# Reading the interface between a minibinder and an Imm33 protein

The target was an Imm33 immunity protein domain-containing protein from an unclassified Frondihabitans; the sequence used may represent one domain.

Target sequence: MTTEFIRHAGDSLASTRILDGSSPLGWAFREAPVAPEDNGWRFLSQDDNETFINTPGNIRVADFNAVAEIEPAVIAIYGFPVGTDLTFVIEPSGARKFVDNTTREEVALPYLP

Its site spanned strands, loops and a helical stretch, mixing aromatic and aliphatic surfaces with charged side chains. The binder was a 77-residue minibinder with three helices.

Starting design: QTIAEEQIDKNEELRRKYRKKRKKRAALYELAKLQLQLEEAEEEEEENEDAKSRVARLQEEIDAATSLLEELNKEEQ

Co-folded model of the target and the binder:
Amino acid sequence: MTTEFIRHAGDSLASTRILDGSSPLGWAFREAPVAPEDNGWRFLSQDDNETFINTPGNIRVADFNAVAEIEPAVIAIYGFPVGTDLTFVIEPSGARKFVDNTTREEVALPYLP
Amino acid sequence: QTIAEEQIDKNEELRRKYRKKRKKRAALYELAKLQLQLEEAEEEEEENEDAKSRVARLQEEIDAATSLLEELNKEEQ
Repeated sequence: MTTEFIRHAGDSLASTRILDGSSPLGWAFREAPVAPEDNGWRFLSQDDNETFINTPGNIRVADFNAVAEIEPAVIAIYGFPVGTDLTFVIEPSGARKFVDNTTREEVALPYLP
Repeated sequence: QTIAEEQIDKNEELRRKYRKKRKKRAALYELAKLQLQLEEAEEEEEENEDAKSRVARLQEEIDAATSLLEELNKEEQ
């Protein structure tokens, strides 16, 4: 049973590398939803390049809570507005950080597991 | 240069290219959605002819969406 971190969180697009655990989250951004169930979030892995993203089958629809189960840090950004564009890194200490791609400033997160 | 700064710089071209291709982003979402619908239809597929017809139609739609994505990728020179 997938934990429901956020009720009615909706669906996102996610790299298969995140979903299968072969590469960690690297880029999280929110764009205008294209369907009622789409929450607009797009999650790409640190290793995804243009060729990978453009290859059919490598980007899948995933329940936001399923992505959150894999990388709980996304719970903290769920409410960020459309247009949000963030790089995600895990420091050598294990600290998880989002950095705004526009301002290049670290985003303060209220909770991390 | 920090790990975060290196990652931001590494992804800057990818973000710029991805943002330019609205039609490609829509095609990627549509393909992903059709694949999920196909998986659901295949799970519903019993000895029901209506379910078999739905699977066949979804496969045709997936083939069309794949072709569109391939066409959009060629236009990206």

All structures and binding effects described here were computed, not measured. Each change was made to the binder, starting from the best version so far, called the working design.

## 1. Arg25His and Lys33Asn

With Arg25His and Lys33Asn in place, the target was predicted to be engaged less well than by the starting design. On the binder's second helix, Arg25 had formed a salt bridge with target Glu31, and Lys33 with target Glu37. Removing these charge pairs plausibly hurt, but the new complex could not be placed reliably, and neither change could be blamed alone. Both were dropped.

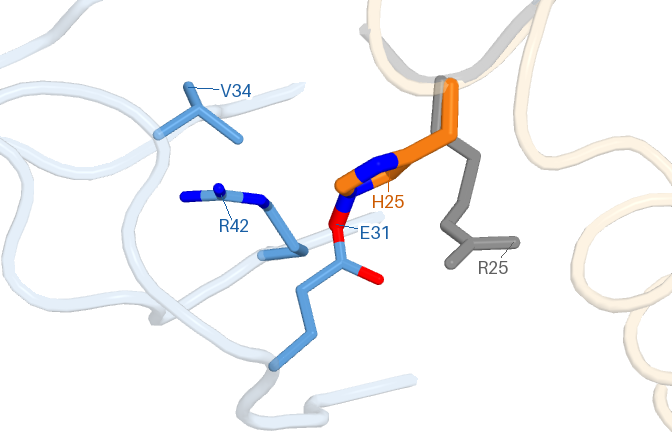
Arg25His is shown with the old side chain in gray, the new one in orange, and target Glu31, Val34 and Arg42 in blue. Dashes in these pictures mark polar contacts in a single prediction; the text goes by what most predictions agree on, which may be fewer bonds.

## 2. Asn11Gln and Gln35Met

With Asn11Gln and Gln35Met in place, predicted binding rose sharply. On the first helix, Asn11 had lacked a stable contact, whereas Gln11, longer by a methylene, hydrogen-bonded to the target backbone at Ser45, Gln46 and Asp48 and rested against Gln46. On the second helix, Gln35 had only grazed target Arg60, while the flexible, nonpolar Met35 settled against Gly57 and Arg60.

Binder Gln7 also gained packing, and Lys10 gained a salt bridge to target Asp47. The credit could not be divided between the changes, and both entered the working design.

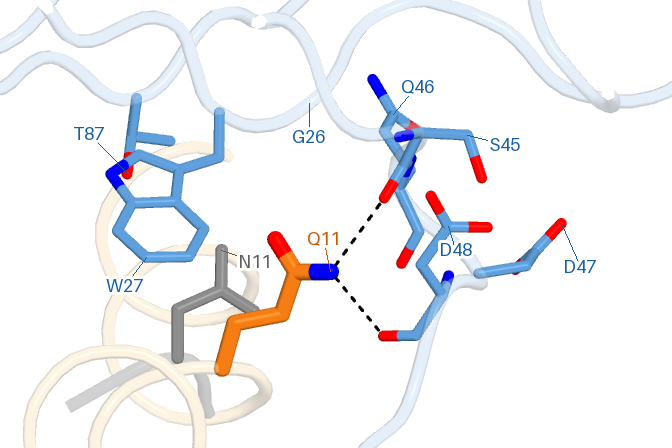
Asn11Gln is shown with target Ser45, Gln46, Asp47 and Asp48.

## 3. Ile8Arg

As for Ile8Arg, the binder ended up with far weaker predicted binding. Ile8, on the first helix, had lain against target Thr87, Val99 and Arg104. No reliable arrangement emerged for the variant, but a positive charge probably suited neither the nonpolar surface nor the neighbouring arginine. Ile8 stayed.

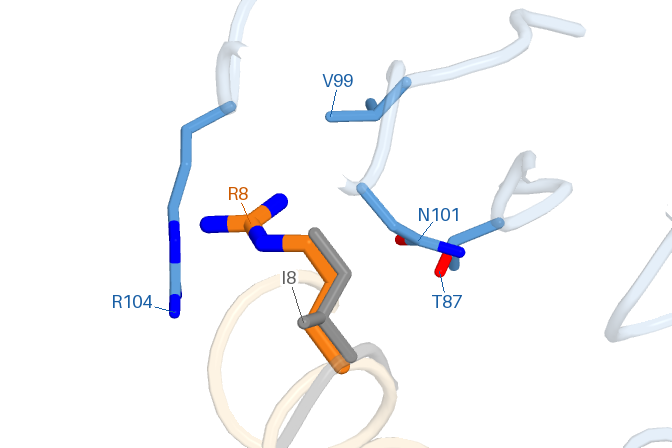
Ile8Arg is shown with target Thr87, Val99, Asn101 and Arg104.

## 4. Ile8Leu and Lys24Asn

For Ile8Leu with Lys24Asn, binding was expected to fall steeply. Leu8 kept isoleucine's partners, but on the second helix the shorter Asn24 lost lysine's hydrogen bond to target Asn54. Despite some new contacts elsewhere, binder Gln7 and Lys10 lost their bonds to the backbone of target Gln46, and Lys10 lost its salt bridge. Either change might have shifted the fit, and neither was kept.

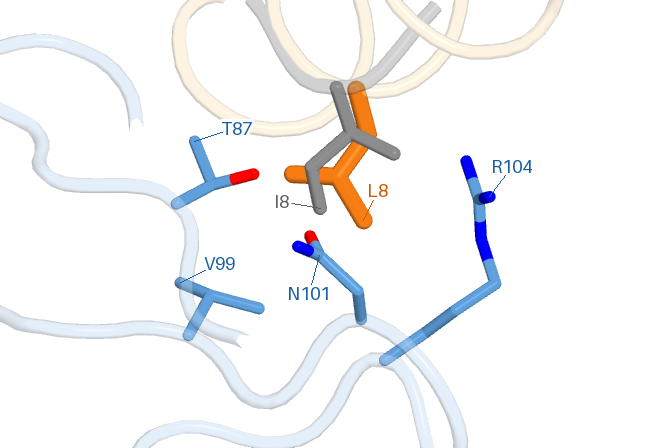
Ile8Leu is shown with target Thr87, Val99, Asn101 and Arg104.

## 5. Lys33Leu

With Lys33Leu in place, the target was predicted to be engaged less well than by the working design. The salt bridge to target Glu37 gave way to a glancing contact with Val61, and binder Ile8 lost its packing against target Arg104. Leucine apparently found too little nonpolar surface to repay the lost charge pair, so Lys33 remained.

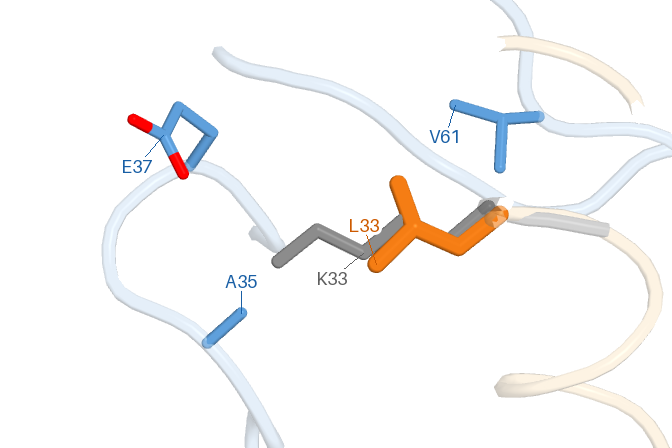
Lys33Leu is shown with target Ala35, Glu37 and Val61.

## 6. Glu5Asp and Lys24Tyr

With Glu5Asp and Lys24Tyr in place, computed binding fell. On the first helix, Asp5 formed a salt bridge with target Arg104, which Glu5 had scarcely reached. Tyr24 hydrogen-bonded to target Asn54, as lysine had, and binder Gln1 and Ala4 gained contacts. These interactions did not explain the decline, and both changes were discarded.

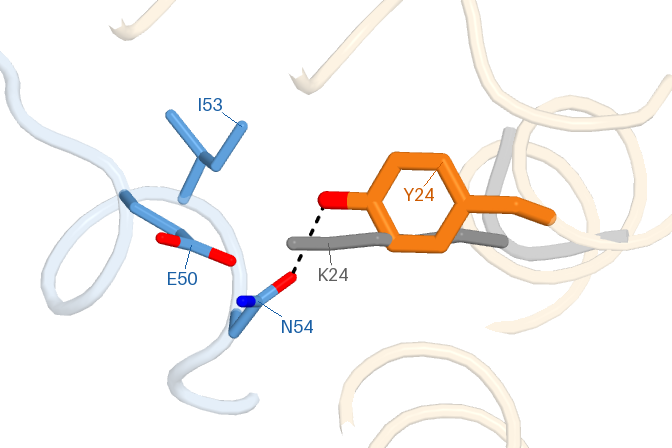
Lys24Tyr is shown with target Glu50, Ile53 and Asn54.

## 7. Arg15Gln

As for Arg15Gln, the design ended up binding much worse in the prediction. Arg15, on the first helix, had rested against target Trp27 and Asn101. Arginine's flat, charged tip pairs well with aromatic rings, and the shorter, neutral glutamine may have been unable to replace it, although the new structure was too uncertain to tell. Arg15 was retained.

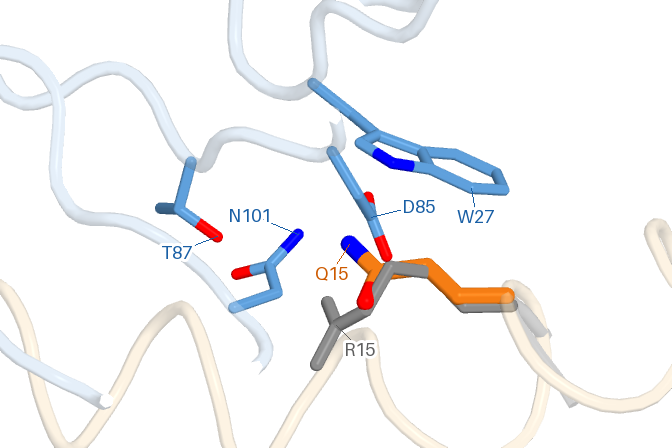
Arg15Gln is shown with target Trp27, Asp85, Thr87 and Asn101.

## 8. Leu36His

For Leu36His, the model expected binding to rise. Both side chains leaned on target Val61 from the second helix, so the contacts offered no clear reason. Histidine might have suited a partly exposed position by combining a flat packing face with polar edges. His36 joined Gln11 and Met35 in the working design.

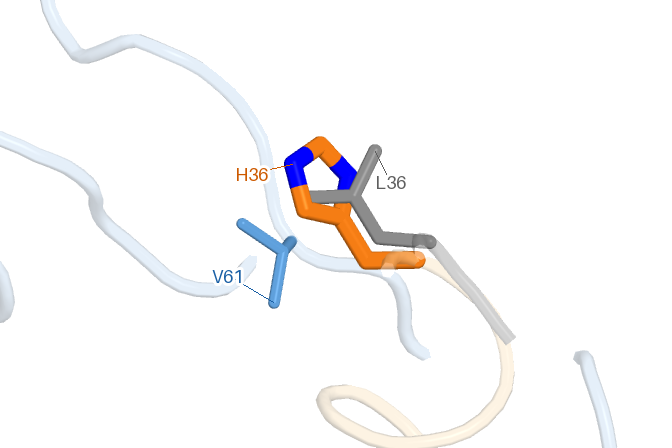
Leu36His is shown with target Val61.

## 9. Ile3Val and Glu76Lys

With Ile3Val and Glu76Lys in place, modelled engagement of the target was worse than for the working design. Early in the first helix, Ile3 had touched target Val89 and Pro92; the smaller valine kept only Pro92. Binder Gln7 and Ile8 also lost some packing.

On the third helix, Lys76 removed a negative charge near target Glu50 but found no lasting partner. Lost packing may have outweighed any relief from repulsion, though the effects were not separated. Neither change was carried forward.

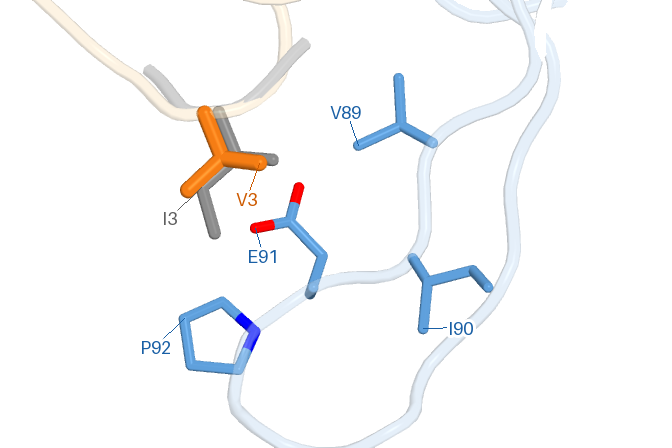
Ile3Val is shown with target Val89, Ile90, Glu91 and Pro92.

## 10. Ile8Arg

With Ile8Arg in place, this time alongside His36, predicted binding fell heavily. Isoleucine's packing against target Thr87, Val99 and Arg104 was replaced by a positive charge close to Arg104, and binder Ile3 and Gln7 lost contacts too. This supported the earlier inference that repulsion and lost packing acted together. Ile8 again stayed.

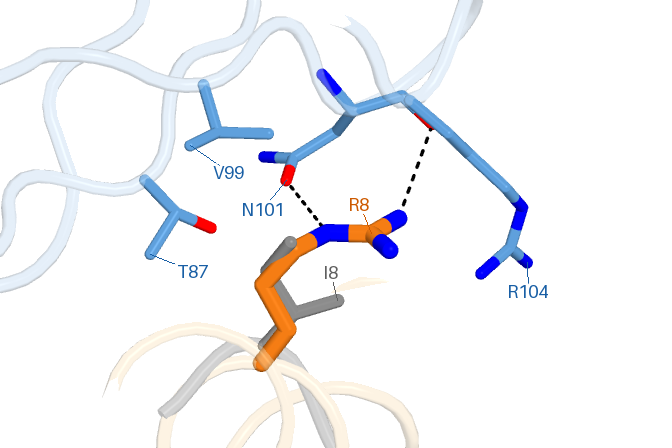
Ile8Arg is shown beside target Thr87, Val99, Asn101 and Arg104.

## 11. Ile3Leu

As for Ile3Leu, the binder was predicted to bind about as well as before. Like valine, leucine kept target Pro92 and lost Val89, while binder Ala4 gained a contact with target Val99. Losing this position's contact with Val89 therefore did not seem necessarily costly. With no clear gain, the working design kept Ile3.

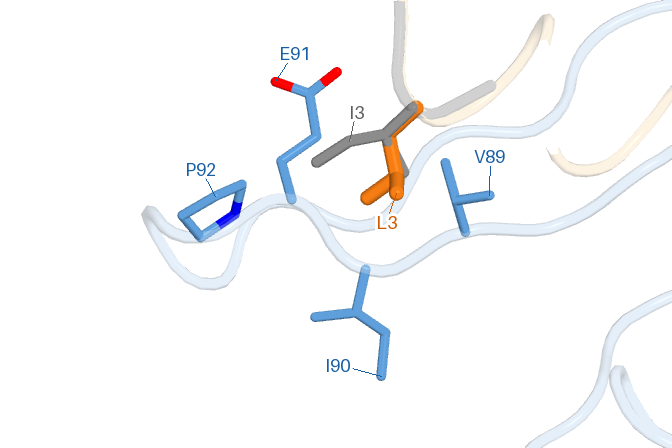
Ile3Leu is shown with target Val89, Ile90, Glu91 and Pro92.

## 12. Leu14Val and Ala32Val

For Leu14Val with Ala32Val, the model expected a large fall in binding. From the first helix, Leu14 had reached target Trp27, Asn49, Glu50 and Ile53; the shorter valine lost the hydrophobic partners, Trp27 and Ile53. On the second helix, Val32 met target Val61 where alanine had met Arg60.

Binder Gln7 also lost its hold on target Gln46. Reduced hydrophobic burial was a plausible cause, as was valine's poorer fit to helices, but neither change was tested alone. Both were dropped.

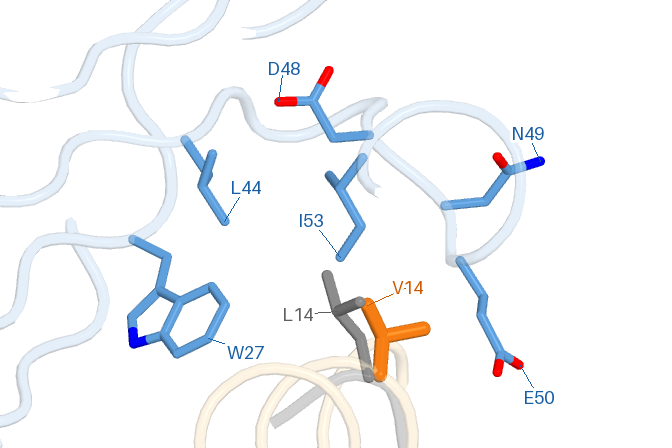
Leu14Val is shown with target Trp27, Asn49, Glu50 and Ile53.

## 13. Asp9Lys

With Asp9Lys in place, the target was expected to be held less well than by the working design. Asp9, on the first helix, had formed a salt bridge with target Arg104, whereas lysine made no consistent contact. Binder Ile3 lost target Val89, and Gln7 exchanged its backbone partner, target Gln46, for Phe88. Reversing the charge probably removed an attraction that helped seat the helix. Asp9 remained.

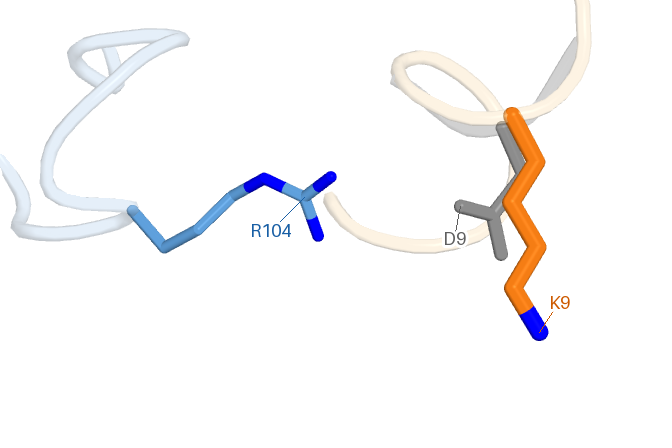
Asp9Lys is shown with target Arg104.

## 14. Tyr18Trp

With Tyr18Trp in place, modelled binding fell. Tyr18, on the first helix, had packed against target Trp27 and Phe29 and hydrogen-bonded to Glu31. Tryptophan preserved these interactions and added target Leu44 and Ile53. However, while binder Tyr29 gained packing, Lys24, His36 and Leu69 lost theirs, suggesting that the larger ring disturbed the seating of the other helices. Tyr18 was kept.

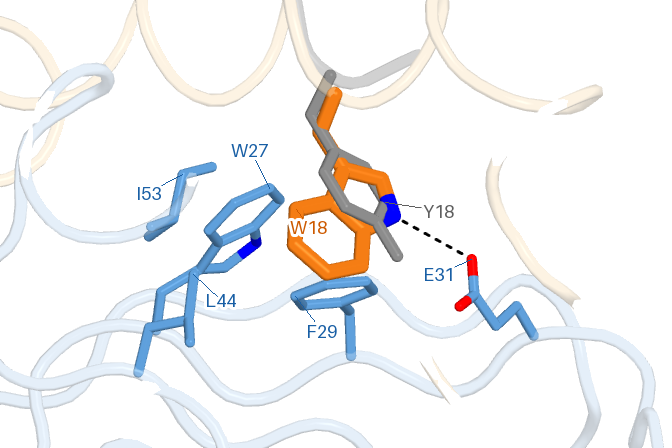
Tyr18Trp is shown with target Trp27, Phe29, Glu31, Leu44 and Ile53.

## 15. Met35Asn

As for Met35Asn, the binder ended up with much poorer computed binding. Asparagine still touched target Arg60 but no longer reached Gly57. Since glycine has no side chain, it leaves backbone exposed for a long, nonpolar partner to cover, a role the short, polar asparagine apparently could not fill. This single change supported the value of Met35, which stayed.

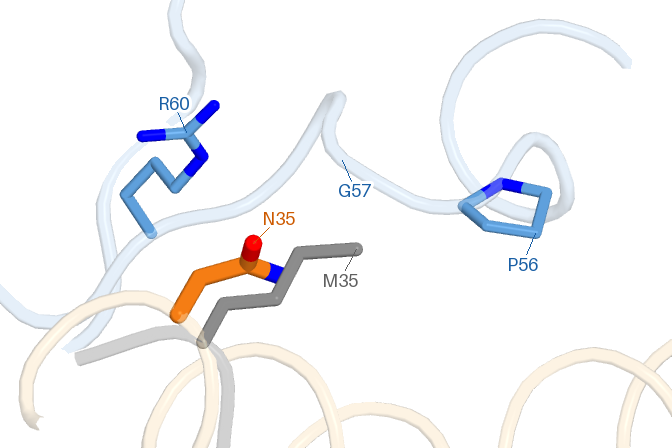
Met35Asn is shown with target Pro56, Gly57 and Arg60.

## 16. Leu28Ile

For Leu28Ile, binding was expected to rise. On the second helix, Leu28 had only brushed target Ile53 and Asn54, whereas Ile28 nestled against target Ile59. Binder Lys21 also gained a salt bridge with target Glu50. The two isomers differ in where they branch, so shape probably mattered more than size. Ile28 entered the working design.

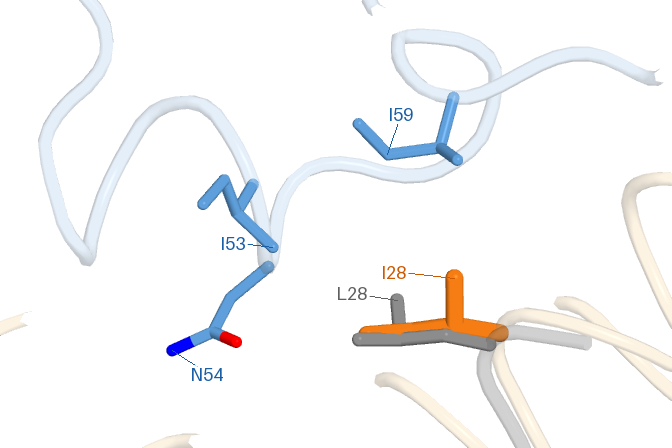
Leu28Ile is shown with target Ile53, Asn54 and Ile59.

## 17. Lys17Arg

With Lys17Arg in place, the target was predicted to be engaged about as well as by the working design. From the first helix, either residue lay against target Glu50 and formed a salt bridge with it. A long, positive side chain seemed sufficient, and Lys17 was retained.

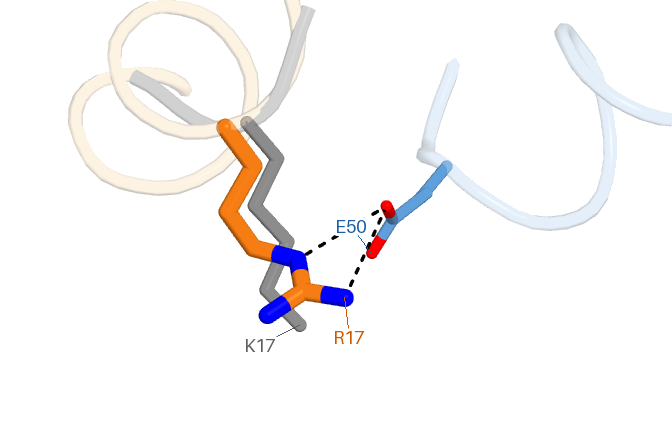
Lys17Arg is shown with target Glu50.

## The resulting design and what the target wanted

The best design came from design 16. It carried Asn11Gln, Leu28Ile, Gln35Met and Leu36His, had a confidently modelled interface, and was predicted to bind far better than the start.

Final sequence: QTIAEEQIDKQEELRRKYRKKRKKRAAIYELAKLMHQLEEAEEEEEENEDAKSRVARLQEEIDAATSLLEELNKEEQ

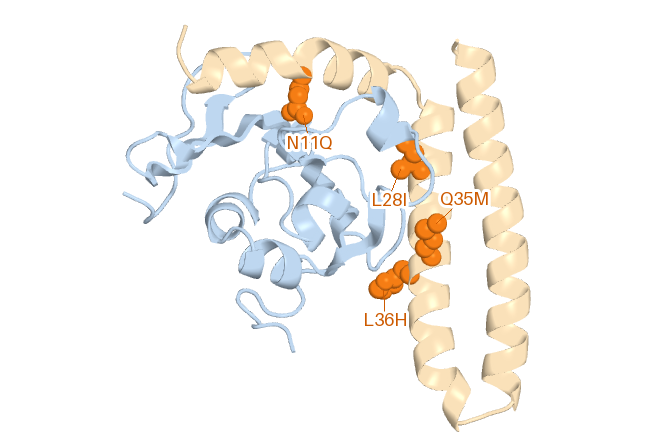
The final complex is shown with the target in pale blue, the binder in pale orange, and side chains that differ from the start as orange spheres.

Along the binder's first helix, the predictions favored nonpolar Ile8 against target Thr87 and Val99, and Leu14, Arg15 and Tyr18 around target Trp27. They also favored an acidic residue at binder position 9, facing target Arg104. Binder Gln11 reached the target backbone, although its contribution was never isolated. Position 3 accepted isoleucine or leucine, and position 17 lysine or arginine.

Along the second helix, the predictions favored branched Ile28 against target Ile59, long, nonpolar Met35 across target Gly57 and Arg60, and His36 beside target Val61. Keeping binder Arg25 and Lys33 positive also appeared useful, though Arg25 was never changed alone and the Lys33 salt bridge was not among the final contacts.

The predictions disfavored positive charge at binder positions 8 and 9, shorter amide side chains at 15 and 35, and a larger ring at 18. Shortening Leu14 or replacing Lys24 fared poorly too, but only paired changes were tried. Extra contacts alone did not ensure better predicted binding; a side chain generally had to suit the local shape and charge while leaving the rest of the interface in place.